The site on this Helicobacter DUF3343 domain-containing protein posed a mixed chemical problem. Its helices placed leucine and isoleucine side chains close to aspartates and glutamates, so a binder had to cover greasy surface without burying charges that had no partner.

Target sequence: MIKGYVLVFTTSSAFESEAILKDLGITIKLVPTPREFSSDCGISVYFEASKEEFDIIPNALNSAKIEYEIKKI

Starting nanobody (VHH): QVQLQESGGGLVQAGGSLRLSCAGSGRTSSIIRIAWFRQAPGKEREFVSSIQFAGDPLVYRDSVKGRFTIARDNAANAVYLQMNSLKPEDTAVYYCAAKLPGKTGLYWGQGTQVTVSS

Here is the predicted structure of the unmutated complex.
Amino acid sequence: MIKGYVLVFTTSSAFESEAILKDLGITIKLVPTPREFSSDCGISVYFEASKEEFDIIPNALNSAKIEYEIKKI
Amino acid sequence: QVQLQESGGGLVQAGGSLRLSCAGSGRTSSIIRIAWFRQAPGKEREFVSSIQFAGDPLVYRDSVKGRFTIARDNAANAVYLQMNSLKPEDTAVYYCAAKLPGKTGLYWGQGTQVTVSS
């Protein structure tokens, strides 16, 4: 089980990332960005995924041309 | 439960083509996404492509874009991966996997070997 955050640079990217991951059936929640992470946006997408399902996340976000950073916890 | 069976693998020369099939049985009506993964010897399993059954676009790994096409045939209850312009780097066991709603993780097929000779 991999848990982490998709960090983005705009509010619209946060909502778009949420929609993309939700449609893929990945367990997610839109949350305030944790203080230990640098981000230009105060909202991030928290996710929980298996190791293999995690690999889909960057591929899906790249296909949507979203600028992001992933932080695993 | 959901059971998946891959077929269509084999030996092909570089530049050649193969079409993989993923056939589902069991409780397949709940599947929301089928994805293809591959695993080369000594490497971790990696994402190749996925198709969402409702609404969303196809997703491809960058290294296969323009060469691989994923498609669904509702009449055959199957998902296909058309692999063109194959390279030796594409050699791997290819797995299909199903995502069901409310489940973390995927339901896996048994895999089909694809070998691309130079």
């Amino acid at each position: 089980m991999i848990k982490g955050y998709v960090l983005v640079f705009t509010t619209s990217s946060a909502f778009e990332s949420e929609a993309i991951l939700k449609d893929l059936g990945i367990t997610i929640k839109l949350v305030p960005t944790p203080r230990e992470f640098s981000s230009d946006c105060g909202i991030s997408v928290y996710f929980e995924a298996s190791k293999e399902e995690f690999d889909i996340i960057p591929n899906a976000l790249n296909s949507a041309k979203i600028e992001y950073e992933i932080k695993k916890i | 439960q959901v059971q998946l069976q891959e077929s269509g693998g084999g030996l092909v020369q570089a530049g050649g083509s193969l079409r993989l099939s993923c056939a589902g049985s069991g409780r397949t009506s709940s599947i929301i996404r089928i994805a293809w993964f591959r695993q080369a010897p000594g490497k971790e399993r990696e994402f190749v492509s996925s198709i969402q059954f409702a609404g969303d676009p196809l997703v491809y790994r960058d290294s296969v874009k323009g060469r691989f096409t994923i498609a669904r045939d509702n009449a055959a209850n199957a998902v296909y991966l058309q692999m063109n312009s194959l390279k030796p780097e594409d050699t791997a066991v290819y797995y299909c996997a199903a995502k069901l709603p409310g489940k973390t993780g995927l339901y896996w097929g048994q895999g089909t070997q694809v070998t691309v000779s130079s």

Residues are numbered sequentially along each chain, not by an antibody scheme. Binding was never measured, and every structure and outcome here came from computational prediction. The starting nanobody could not be placed on the target with confidence.

## Round 1: R33V+Q52V

Predicted binding improved greatly with R33V+Q52V. The binder now had a defined pose, with V33 in CDR1 resting against target L24 and V52 in CDR2 against target D23. Compact nonpolar side chains probably fitted this helix better than long polar ones, though neither mutation could be credited alone. Both were carried forward.

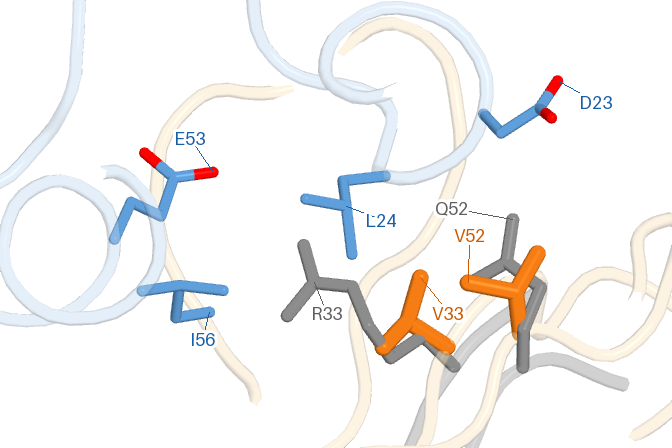
R33V+Q52V near target D23, L24, E53 and I56, with old side chains gray, new ones orange and target residues blue. Throughout, dashed lines are the polar contacts of just the one model drawn; the text goes by what most predictions agree on, which may be fewer bonds.

## Round 2: I32T+K99W

With I32T+K99W, the binder was expected to bind far less tightly. I32 in CDR1 had only grazed target L24 and G25, while K99 in CDR3 had lain against target G25 and formed a salt bridge with target E53. The variant had no reliable pose, perhaps because tryptophan could not replace that charge pair.

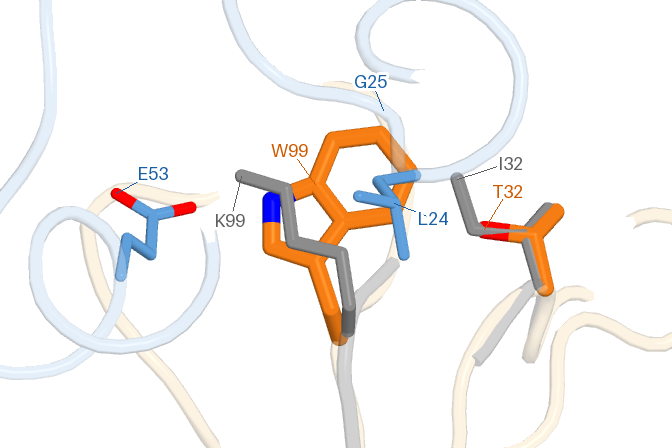
I32T+K99W laid onto the earlier pose, near target L24, G25 and E53.

## Round 3: S50R

S50R brought a large loss of predicted affinity. The binder's S50, in CDR2, had lightly touched target L24 and I56, and with arginine no dependable pose emerged. A long, charged side chain probably had no room beside these hydrophobic residues.

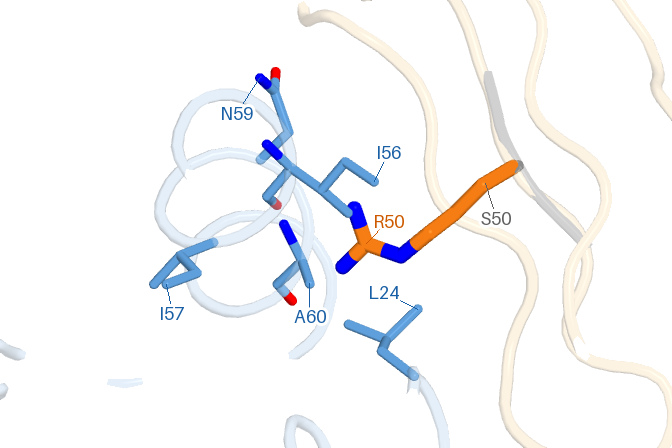
S50R laid onto the earlier pose, near target L24, I56 and A60.

## Round 4: I32A+K99G

Carrying I32A+K99G, the binder formed a much weaker modelled interaction than the best design so far. Shrinking these side chains left the pose unresolved, as in round 2. The lost salt bridge to target E53 was again a suspect, but position 32 had changed too.

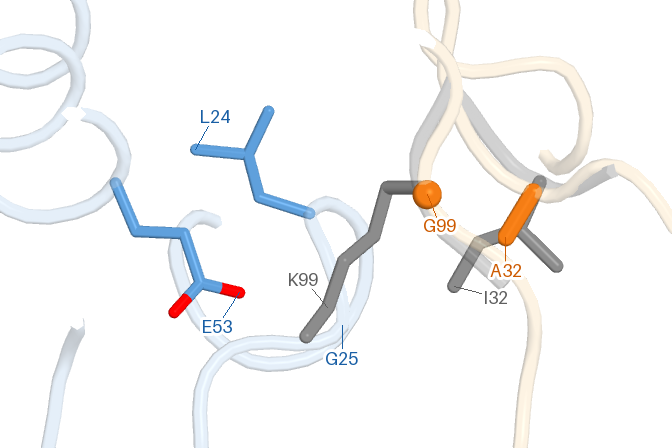
I32A+K99G laid onto the earlier pose, near target L24, G25 and E53.

## Round 5: P57R

Computed binding rose sharply with P57R. The CDR2 proline had made no lasting contact, whereas arginine reached target I20, probably using the nonpolar stretch of its long side chain. Binder K99 lost its packing against target E53, though not its salt bridge, and binder T104 lost its packing against target S50. P57R joined the best design so far.

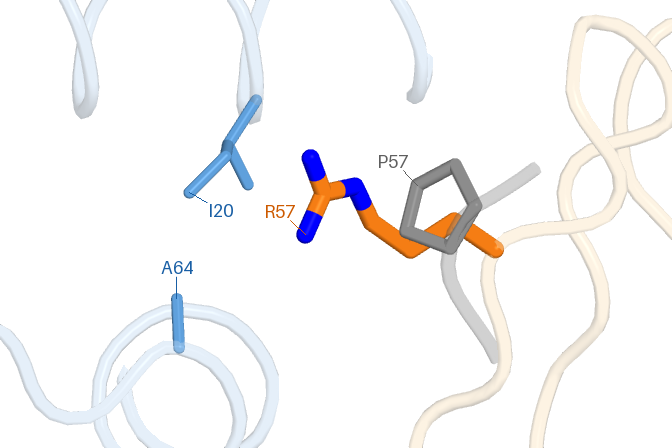
P57R near target I20 and A64.

## Round 6: R57I+G105K

R57I+G105K was expected to bind much less tightly. Isoleucine gave up target I20 and only brushed target D23. In CDR3, G105 had made a backbone hydrogen bond to target E53, but lysine found no stable partner, and neighbouring L106 also left E53. Extra packing by binder K99 did not compensate.

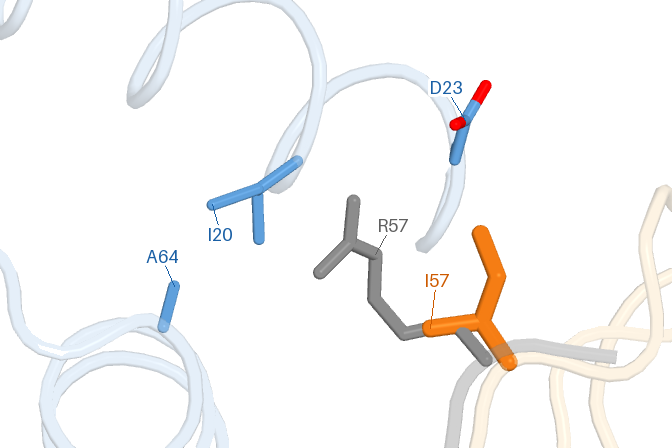
R57I near target I20, D23 and A64.

## Round 7: L106T

L106T lowered predicted affinity. Leucine had leaned on target E53, while the smaller threonine made no steady contact. The G105 hydrogen bond and the binder's T104 contact with target M1 also vanished, suggesting that leucine helped hold this stretch of CDR3 in place.

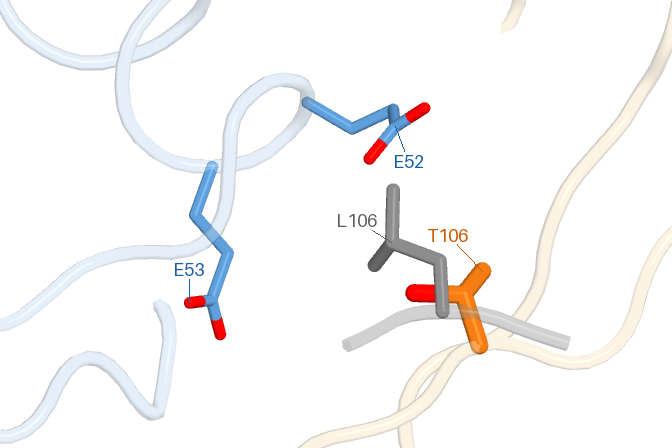
L106T near target E52 and E53.

## Round 8: T104I+G105R

Carrying T104I+G105R, the binder had a weaker computed interaction than the best design so far. T104 had rested on target M1, but I104 merely skimmed target S50 and E53. R105 lost glycine's hydrogen bond, and binder L106 came away from target E53. Either mutation could have unseated the loop.

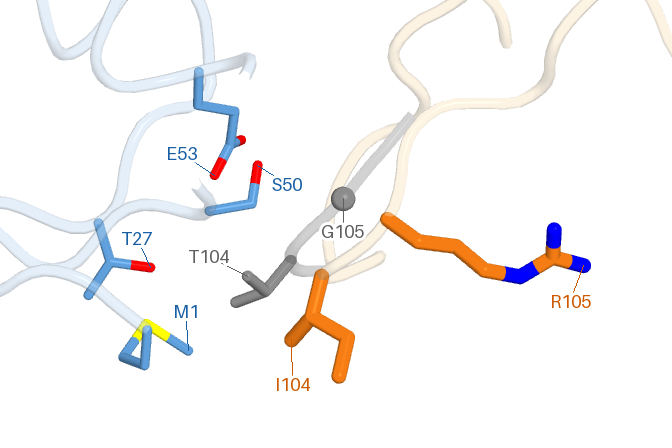
T104I+G105R near target M1, T27, S50 and E53.

## Round 9: V59Q

Modelled binding worsened with V59Q. Like valine, glutamine at this CDR2 position lay against target N59 and A60. Some contacts appeared elsewhere, but binder framework residue F37 lost target I56, and framework F47 lost its packing and backbone hydrogen bond with target D55. The longer side chain may have nudged the framework away.

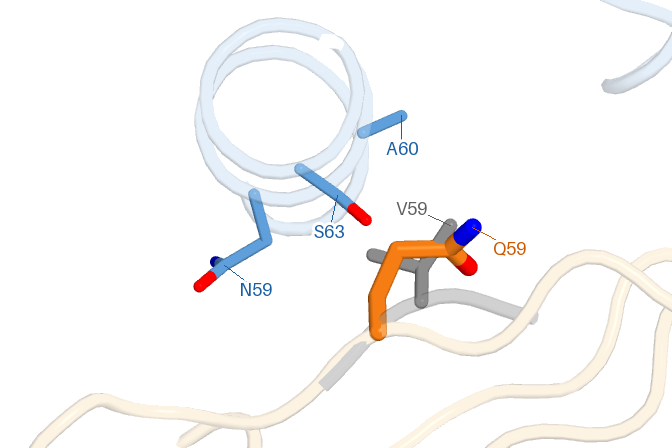
V59Q near target N59, A60 and S63.

## Round 10: V52N

With V52N, the binder was expected to bind less tightly. Asparagine made only glancing contact with target D23, where valine had packed. Binder R57 gained a salt bridge to D23, and I32 and K99 gained packing, but the snug nonpolar fit at position 52 seemed to matter more.

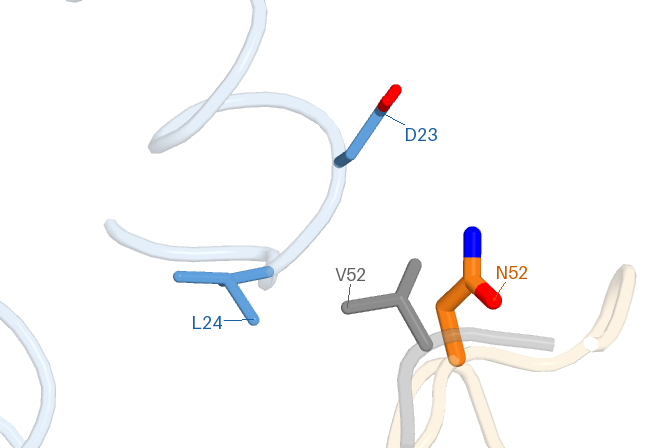
V52N near target D23 and L24.

## Round 11: K99E

K99E caused a steep fall in predicted affinity. In the best design so far, lysine packed against target G25, hydrogen-bonded to its backbone and paired with target E53. Glutamate left no convincing pose, probably because it could not donate that hydrogen bond and would repel E53.

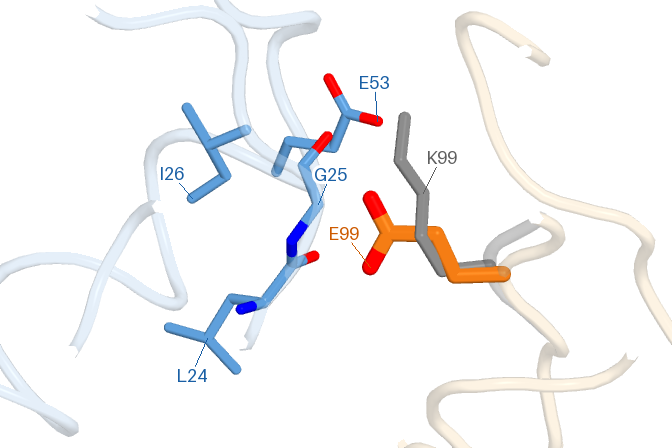
K99E near target L24, G25, I26 and E53.

## Round 12: K99S+G105N

Carrying K99S+G105N, the binder made a far weaker predicted interaction than the best design so far. The pose shifted away from the old contacts with target G25 and E53. S99 instead hydrogen-bonded to target T11 and the S12 backbone and packed against F15, while N105 made a backbone hydrogen bond to T11. Binder F47 and V52 lost contacts too, so the new bonds came at the expense of the established interface.

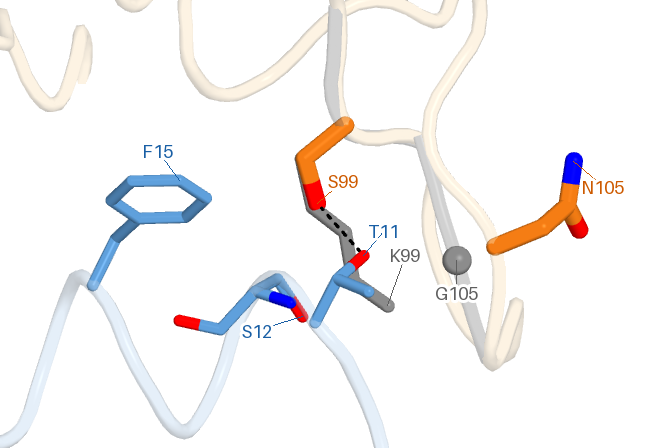
K99S+G105N near target T11, S12 and F15, with the old binder laid onto the new pose.

## Round 13: K99Y+G105T

Computed binding deteriorated badly with K99Y+G105T. Both original residues had bonded to target E53, and without them the binder could not be placed reliably. Tyrosine lacked the charge and threonine restricted the backbone, but their effects could not be separated.

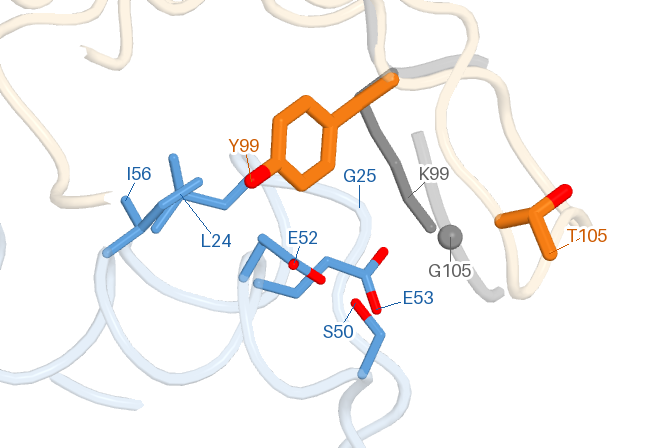
K99Y+G105T laid onto the earlier pose, near target G25, E52 and E53.

## Round 14: G105R

With G105R alone, the binder was expected to bind far less tightly. Arginine lost the backbone hydrogen bond to target E53 and only brushed target E52. Despite new contacts elsewhere, binder L106 left target E53, binder F37 left target E52, and framework E44 lost its salt bridge with target K51. Even beside two glutamates, glycine's small size and flexibility seemed worth more than a positive charge.

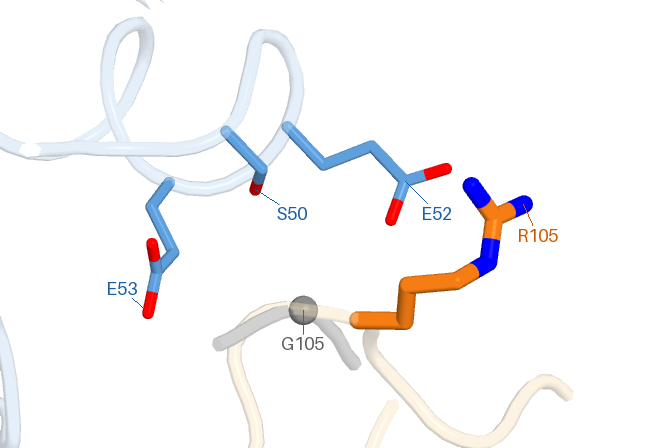
G105R near target S50, E52 and E53.

## Round 15: S50F

S50F gave a large drop in predicted affinity. Serine had scarcely touched target I56, whereas phenylalanine pressed against target L24, I56 and A60. However, binder F47 lost its own contact with I56. Together with S50R, this suggested a space too tight for bulky side chains, even hydrophobic ones.

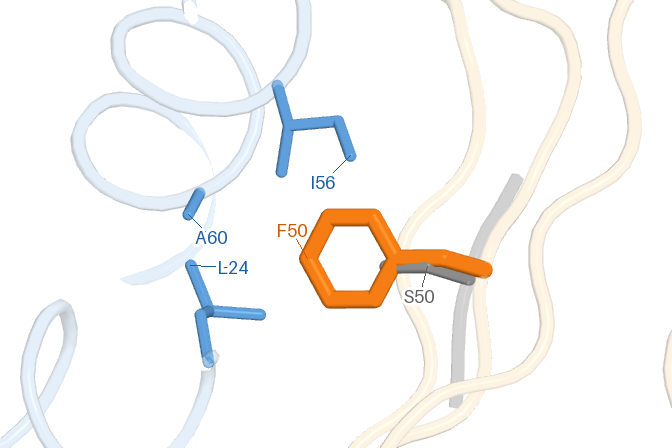
S50F near target L24, I56 and A60.

## Round 16: R57V+L106I

Carrying R57V+L106I, the binder had a much weaker modelled interaction than the best design so far. Valine did not reach target I20, and I106 lay against target E52 instead of E53. As with L106T, binder T104 and G105 lost their contacts, hinting that branching close to the backbone at position 106 disturbed the loop. Each mutation's share remained unknown.

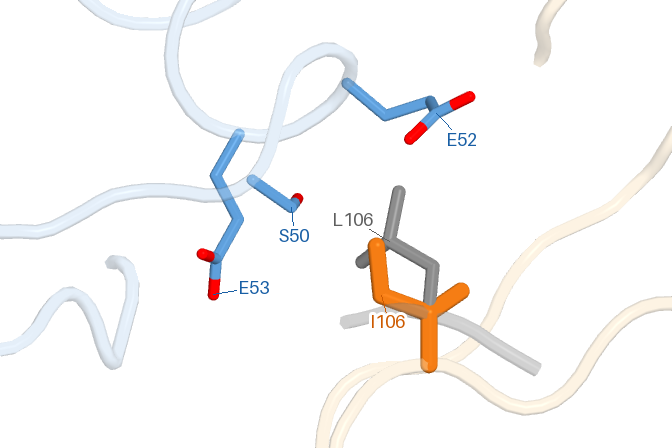
L106I near target S50, E52 and E53.

## Round 17: K99Q

Predicted binding worsened greatly with K99Q. Glutamine kept both the packing and the hydrogen bond with target G25, and binder T104 gained a hydrogen bond to target T27. The salt bridge with target E53, however, became an ordinary hydrogen bond. This was the clearest sign that lysine's charge itself mattered.

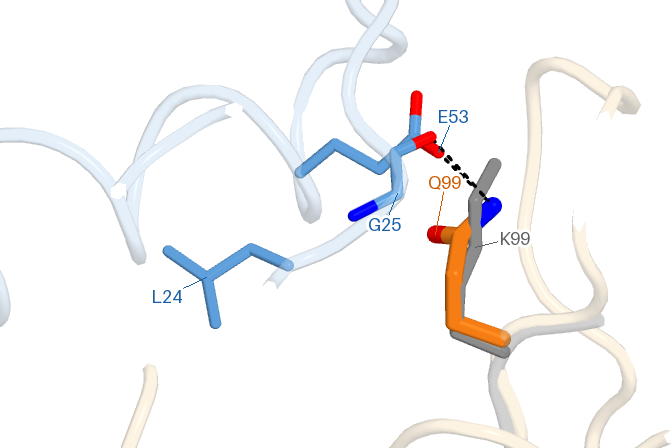
K99Q near target L24, G25 and E53.

## Round 18: V33D

With V33D, the binder was expected to bind less tightly. Valine had sat against target L24, while aspartate only skimmed target D23, L24 and G25. A carboxylate was probably ill suited to lie beside a leucine and near another acid.

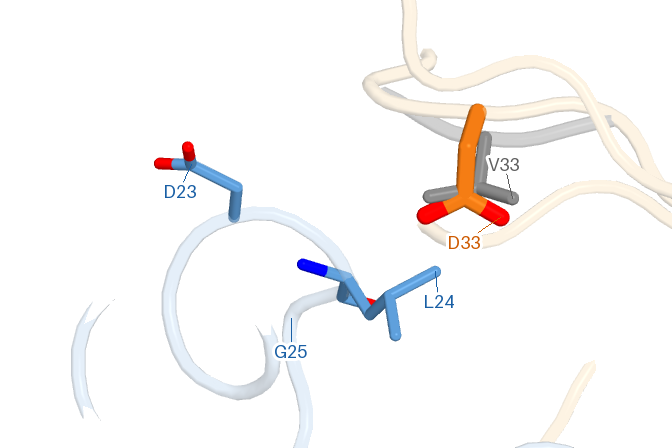
V33D near target D23, L24 and G25.

## Round 19: T104I

T104I alone raised predicted affinity. Threonine had packed only against target M1, whereas isoleucine also covered target T27, E48, A49 and S50, probably helped by its larger nonpolar surface. With G105 intact, the backbone hydrogen bond to target E53 survived. The mutation was kept, and G105R appeared to have masked its benefit in round 8.

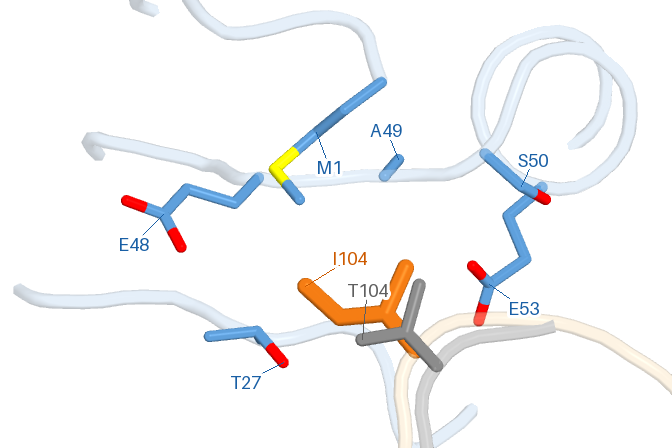
T104I near target M1, T27, E48, A49, S50 and E53.

## What the predictions favored

The best design overall carried R33V+Q52V+P57R+T104I. It had a confidently modelled interface and was predicted to bind far better than the start.

Final sequence: QVQLQESGGGLVQAGGSLRLSCAGSGRTSSIIVIAWFRQAPGKEREFVSSIVFAGDRLVYRDSVKGRFTIARDNAANAVYLQMNSLKPEDTAVYYCAAKLPGKIGLYWGQGTQVTVSS

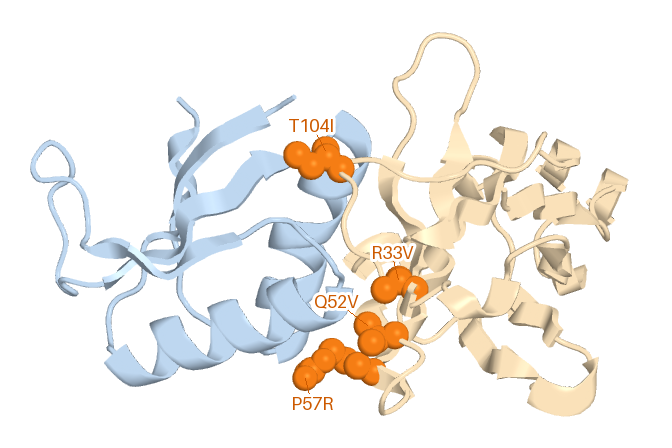
The final complex, with the target pale blue, the binder pale orange and side chains that differ from the start as orange spheres.

Around target E53, the predictions favored a precise CDR3 arrangement: a positive lysine at 99 that also reached the target's G25 backbone, glycine at 105 for the backbone hydrogen bond, and leucine at 106 for packing. Beside these, a nonpolar isoleucine at 104 suited the patch formed by target M1, T27 and E48 to S50.

Elsewhere they favored compact valines at binder positions 33 and 52 against target L24 and D23, and at 59 against target N59 and A60. Position 57 did best with a long arginine, which in the final model both covered target I20 and formed a salt bridge with D23. Framework residues F37, E44, F47 and W108 engaged the target helix from K51 to N59, though none was varied.

The changes to avoid were removing the charge at 99, adding a side chain at 105, putting bulk at binder position 50, and swapping the valines or L106 for polar residues. New contacts seldom paid off in these models when they displaced established ones.